# Side-chain swaps in a minibinder against a DUF3168 protein

The surface covered by this 73-residue minibinder lay along a helix of mixed acidic and hydrophobic residues, flanked by a loop and nearby strands. It belonged to a DUF3168 domain-containing protein from Paenibacillus. All structures and outcomes here came from computation rather than measurement.

Target sequence: MTITLLIMAIQKYLKEQLADDMLPVPSVLLGYLPQSDAGNPGYPVIKIRPAEGEGDSGQGQIQIKLQFGAQSEDDTGLIDMLNLMERVRILLLRKRVLEQKFVMDASWKMKLNEEHPAADWGGELTTTWVLPQIRPEVQI

Starting binder: GPKNPPFLSKEIWNELSEDKKKQINAIHNELERKRAEGMTKEESRAFIAKARPKLREIQKPVLRKVFEMLLKQ

The two are predicted to dock like this:
Amino acid sequence: MTITLLIMAIQKYLKEQLADDMLPVPSVLLGYLPQSDAGNPGYPVIKIRPAEGEGDSGQGQIQIKLQFGAQSEDDTGLIDMLNLMERVRILLLRKRVLEQKFVMDASWKMKLNEEHPAADWGGELTTTWVLPQIRPEVQI
Amino acid sequence: GPKNPPFLSKEIWNELSEDKKKQINAIHNELERKRAEGMTKEESRAFIAKARPKLREIQKPVLRKVFEMLLKQ
């Protein structure tokens, strides 16, 4: 529930911010939805998914991976993907707080996929978010 | 002088020549001027789509260098 609300909030924010950008408008998908992956409506694409095994600290932290994809036979797809990854990183770091409750940590990690089919460019942005703590009855 | 538009990172901007910076500013300023004159969302999308190939060509020579520098950090 909370993790699903977070990735939906990221999706909403990115769709809103990227709609009027000079960069190509990406498809922003929830990466655990098989129908979305199978029917990819176009490139560039951002798939948002939670990472396994996080959120076990007393603060309720979770890693969210944003998986970027672009397709082109020349360098155009790579350029679009790199610009999009930079733009998304900046948007999230400047916003920092989504839905007045999900707080992004300032740390992030970015990597490019080294192994890919020639026309399929891929990259990944990893972010960490602090979830609201459950407070049973008193904040003491 | 030229000003960095909001859709372009400081790192890419700093690698561009003055001529390329001016070309980007001209495109961005034209879009902003047209929006102030009442450009519709459809017209804005058409303008952006028409401008996008040129914007890509301006950035292409520096983009790989910039991203490689960022990934090393």

Each design was made from the incumbent, the best binder up to that point, and compared with it.

## Design 1: p.Arg56Tyr

In this model, p.Arg56Tyr appeared to improve binding. Arg56, in the binder's third helix, had touched target Thr76 and formed a salt bridge with Asp80. Tyrosine kept both partners, hydrogen-bonding to Asp80, and also reached target Ile79. Its ring and hydroxyl probably suited this partly greasy, partly polar patch. The swap was kept.

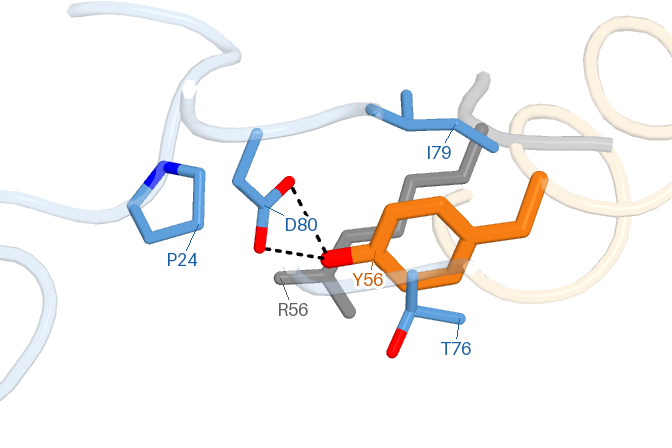
Binder swap p.Arg56Tyr, old side chain gray and new orange, with target Thr76, Ile79 and Asp80 in blue. Dashes in these pictures mark polar contacts in a single prediction; the discussion ignores those that don't recur across predictions.

## Design 2: p.Phe7Tyr

Given p.Phe7Tyr, the design was expected to fall short of the incumbent. Either ring in this binder loop rested on target Met22 and Leu23, so the hydroxyl brought no new partner, while binder Ser9 lost touch with target Glu86. Phenylalanine stayed.

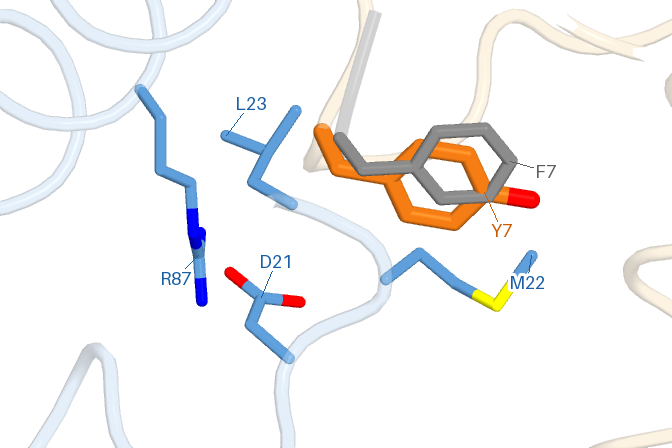
The p.Phe7Tyr swap beside target Met22 and Leu23.

## Design 3: p.Leu63Arg

Introducing p.Leu63Arg severely compromised predicted affinity, and the swap was dropped. Leu63, in the binder's fourth helix, had nestled against target Asp75, Leu78 and Ile79. The variant could not be placed reliably, perhaps because a long, charged side chain fitted poorly against the two hydrophobic residues.

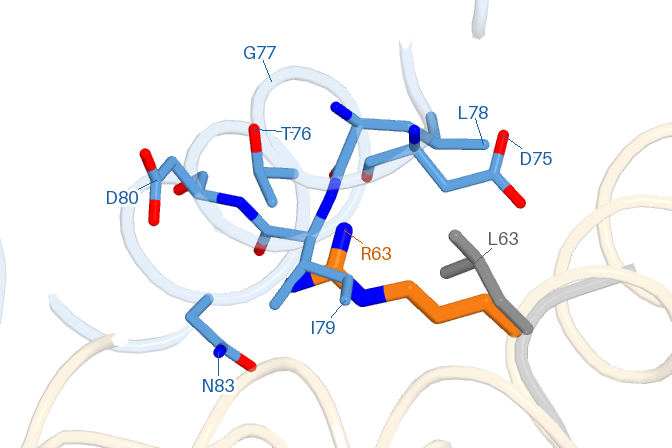
The p.Leu63Arg swap overlaid on the earlier pose, near target Asp75, Leu78 and Ile79.

## Design 4: p.Leu8Asn and p.Leu63Trp

Adding p.Leu8Asn and p.Leu63Trp was predicted to make binding far weaker, and neither was kept. Binder loop residue Leu8 had only grazed target Asn83 and Glu86. Tryptophan may have crowded Leu63's site, but no dependable arrangement emerged, and either swap could have been responsible.

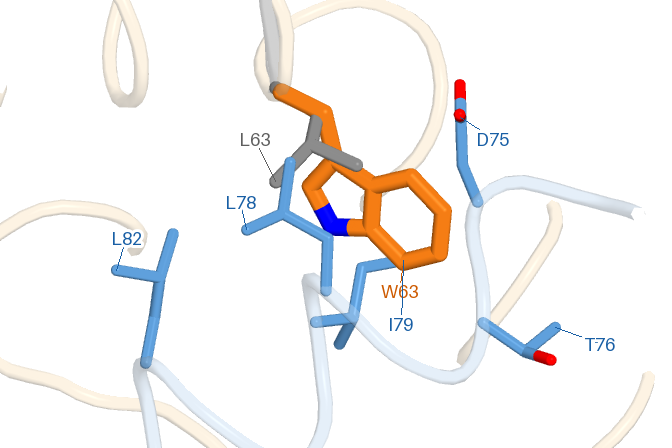
The p.Leu63Trp swap overlaid on the earlier pose, near target Leu78, Ile79 and Leu82.

## Design 5: p.Phe7Ala

In the model, p.Phe7Ala left the binder worse at binding. Alanine still touched target Leu23 but no longer reached Met22, suggesting that the ring's size mattered. Among other shifts, binder His28 picked up Met22 and binder Leu71 lost target Leu112. The incumbent stood.

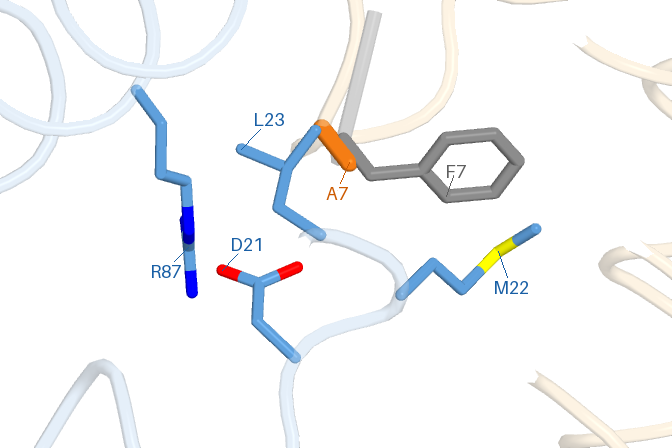
The p.Phe7Ala swap beside target Met22 and Leu23.

## Design 6: p.Tyr56Ala and p.Leu71Met

With p.Tyr56Ala and p.Leu71Met, expected binding fell far below the incumbent's, and both were discarded. Alanine removed the ring covering target Thr76, Ile79 and Asp80, while methionine replaced a fourth-helix leucine that met target Leu112 and Glu114. The new complex was too uncertain to interpret, and the two effects could not be separated.

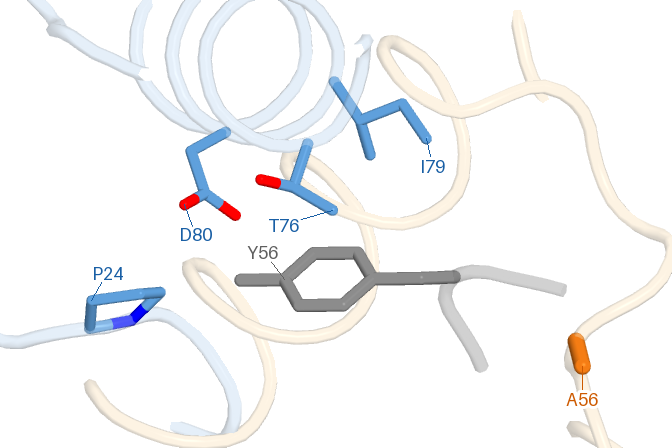
The p.Tyr56Ala swap overlaid on the earlier pose, near target Thr76, Ile79 and Asp80.

## Design 7: p.Leu8Ile

Introduced into the binder, p.Leu8Ile improved computed affinity and was carried forward. Like leucine, isoleucine only brushed target Asn83, but its neighbors gained contacts. Binder Pro6 met target Arg87, and binder Phe7 and Lys10 made backbone hydrogen bonds to target Asn83 and Glu86, respectively. Branching close to the backbone may have settled the loop.

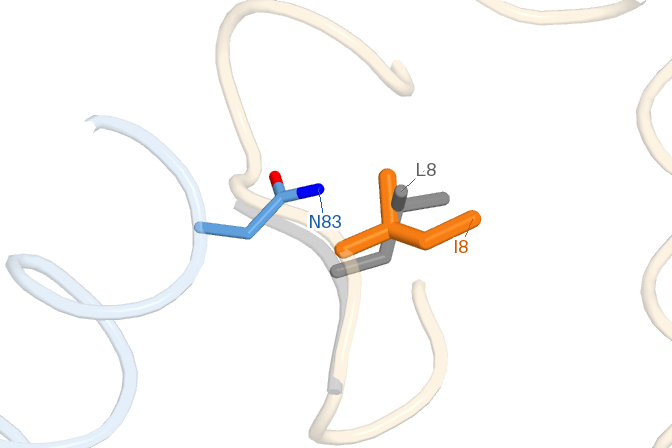
The p.Leu8Ile swap beside target Asn83.

## Design 8: p.Ser9Asn and p.Gln59Ile

Adding p.Ser9Asn and p.Gln59Ile was predicted to tighten binding, and both joined the incumbent. In the binder's loop, Asn9 kept serine's backbone hydrogen bond to target Asn83 and added bonds to target Glu86 and the Leu82 backbone. In its third helix, Ile59 stayed against target Ile79 but gave up glutamine's bond to Asn83. This design alone could not apportion the credit.

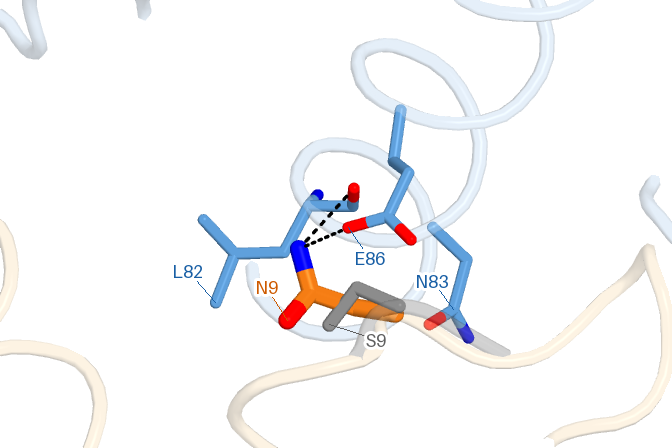
The p.Ser9Asn swap with target Leu82, Asn83 and Glu86.

## Design 9: p.Ile12Arg and p.Leu71Ile

As modelled, p.Ile12Arg with p.Leu71Ile left binding much worse, so neither was retained. Ile12, in the binder's first helix, had leaned on target Leu82, and binder Leu71 on target Leu112 and Glu114. A charge beside Leu82 or altered branching beside Leu112 could have hurt, but there was no trustworthy placement to inspect.

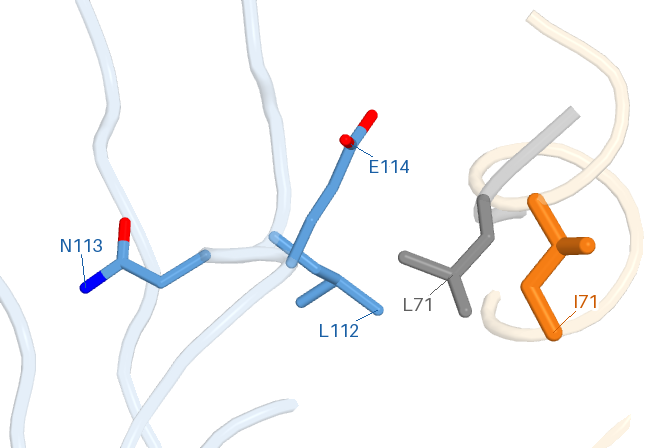
The p.Leu71Ile swap near target Leu112 and Glu114.

## Design 10: p.Arg52Met and p.Tyr56His

Given p.Arg52Met and p.Tyr56His, the design was expected to bind far less well than the incumbent and was set aside. Arg52, in the binder's third helix, had lain against target Pro24 and hydrogen-bonded to the Met22 backbone. Methionine lacks arginine's side-chain donors, and histidine is shorter than tyrosine. Either might have mattered, as the binding geometry was unresolved.

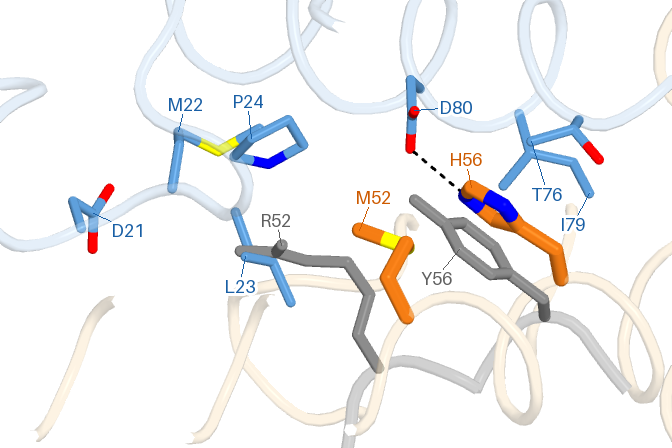
The p.Arg52Met and p.Tyr56His swaps near target Met22, Pro24, Ile79 and Asp80.

## Design 11: p.Phe7Tyr and p.Leu63Val

Introduced together, p.Phe7Tyr and p.Leu63Val improved predicted affinity, giving a new incumbent. Both positions kept their partners. Elsewhere, binder Arg64 gained target Asp75 and Trp121, binder Arg52 bonded to the target's Leu23 backbone, and binder Leu70 lost target Leu82. Since Tyr7 alone had fared worse earlier, the smaller valine may have helped the fourth helix settle, though it was never tested alone.

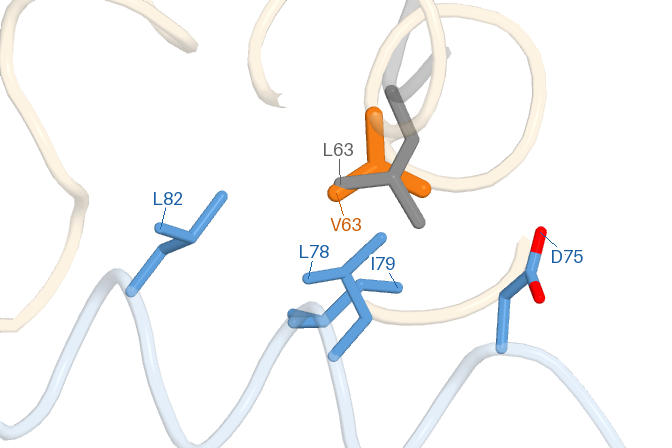
The p.Leu63Val swap with target Asp75, Leu78 and Ile79.

## Design 12: p.Ile59Gln

Adding p.Ile59Gln was expected to make binding little different, so isoleucine stayed. Glutamine still touched target Ile79 and regained its hydrogen bond to Asn83, while binder Ala51 and Arg52 each lost a contact with the target's loop. The tie suggested that Asn9 had driven the gain in design 8.

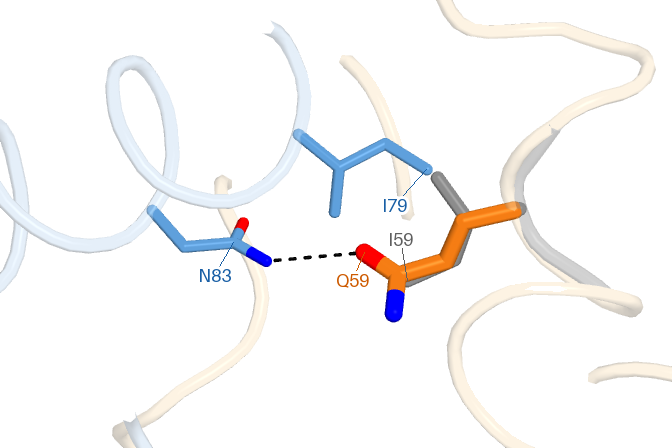
The p.Ile59Gln swap beside target Ile79 and Asn83.

## Design 13: p.Lys60Ser and p.Arg64Phe

In this model, p.Lys60Ser and p.Arg64Phe appeared to make binding far worse, and both were rejected. Binder Lys60 and Arg64 had formed salt bridges with target Asp74 and Asp75, respectively. The binder shifted, putting serine on target Ile79 and phenylalanine on Leu78 and Leu82, and binder Asn9 lost its bonds to target Leu82 and Asn83. The charge pairs may have held the interface in register.

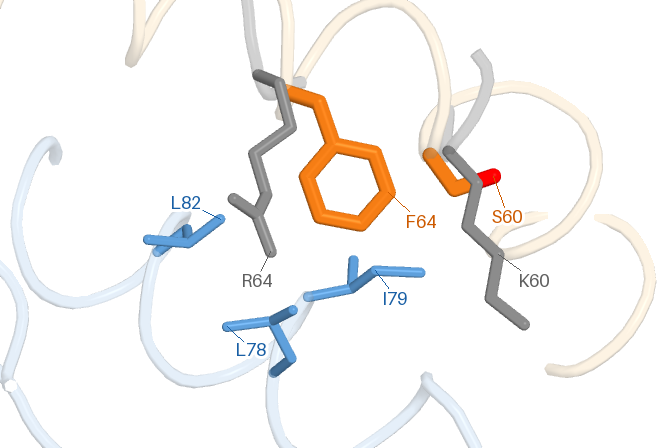
The p.Lys60Ser and p.Arg64Phe swaps near target Leu78, Ile79 and Leu82, with the old binder overlaid on the new pose.

## Design 14: p.Lys41Tyr

Given p.Lys41Tyr, expected binding roughly equalled the incumbent's. This third-helix lysine had skimmed target Asp20, whereas tyrosine sat against it, and binder Arg35, Ser44 and Arg45 gained polar contacts there. The added contacts did not explain the tie, and the swap was not kept.

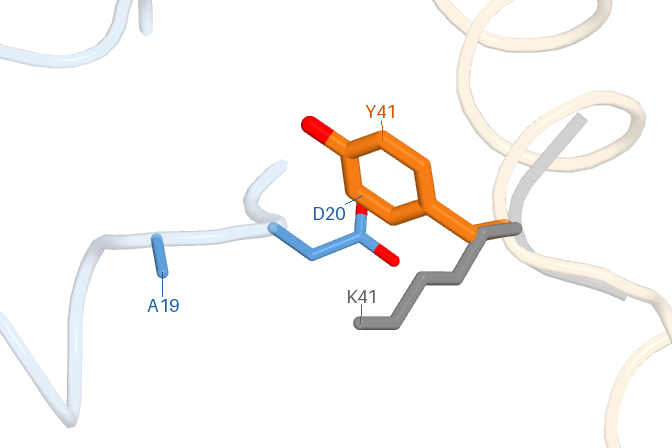
The p.Lys41Tyr swap beside target Ala19 and Asp20.

## Design 15: p.Ile27Tyr and p.Arg64Val

Introducing p.Ile27Tyr and p.Arg64Val sharply reduced computed affinity, leaving the incumbent in place. Ile27, in the binder's second helix, had scarcely reached target Met22, while binder Arg64 had engaged target Asp75 and Trp121. Losing arginine's charge and reach was a plausible cause, but no credible complex emerged, and tyrosine may have contributed.

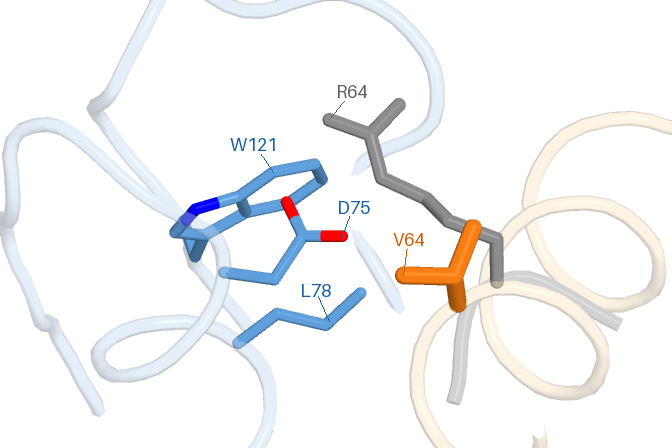
The p.Arg64Val swap overlaid on the earlier pose, near target Asp75, Leu78 and Trp121.

## Design 16: p.Phe47Leu

Adding p.Phe47Leu left predicted binding about the same. Phe47, in the binder's third helix, had made only glancing contact with target Met22, and leucine found no lasting partner, so there was probably little to lose. Phenylalanine remained.

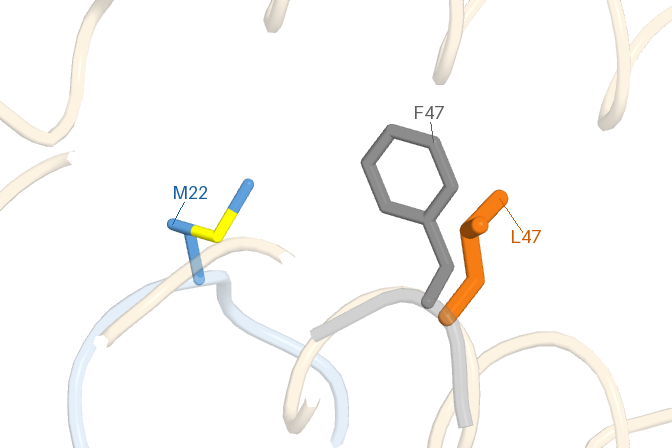
The p.Phe47Leu swap near target Met22.

## What this target wanted

Design 11 was the overall best, predicted to bind far better than the start, with a confidently modelled interface. It carried p.Phe7Tyr, p.Leu8Ile, p.Ser9Asn, p.Arg56Tyr, p.Gln59Ile and p.Leu63Val.

Final binder: GPKNPPYINKEIWNELSEDKKKQINAIHNELERKRAEGMTKEESRAFIAKARPKLYEIIKPVVRKVFEMLLKQ

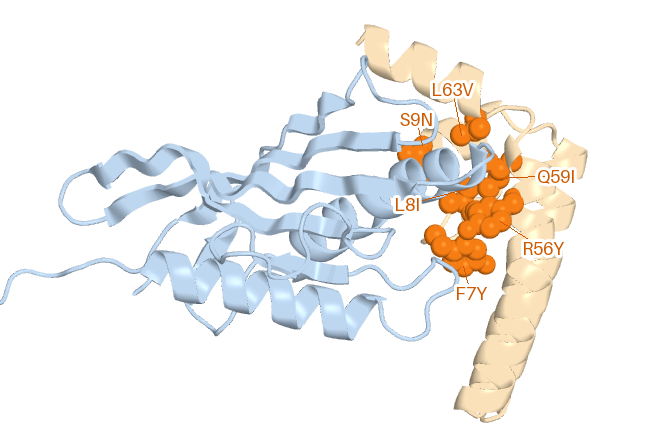
The final complex, target pale blue and binder pale orange, with side chains that differ from the start as orange spheres.

In the binder's loop, the predictions favored an aromatic ring at position 7 against target Met22 and Leu23, isoleucine at 8, and probably asparagine at 9 for hydrogen bonds to the target's helix. In the binder's helices, they favored tyrosine at 56 across target Thr76, Ile79 and Asp80, and a compact hydrophobic residue at 63 against Leu78 and Ile79.

Paired swaps argued less directly for keeping binder Lys60 and Arg64 opposite the target's aspartates, binder Arg52 on the target's loop, and binder Ile12 and Leu71 on its leucines. Binder positions 41, 47 and 59 tolerated the alternatives tried. The predictions disfavored trimming the ring at 7, putting arginine at 63, and combinations that shrank 56, enlarged 63 or removed the charge at 64.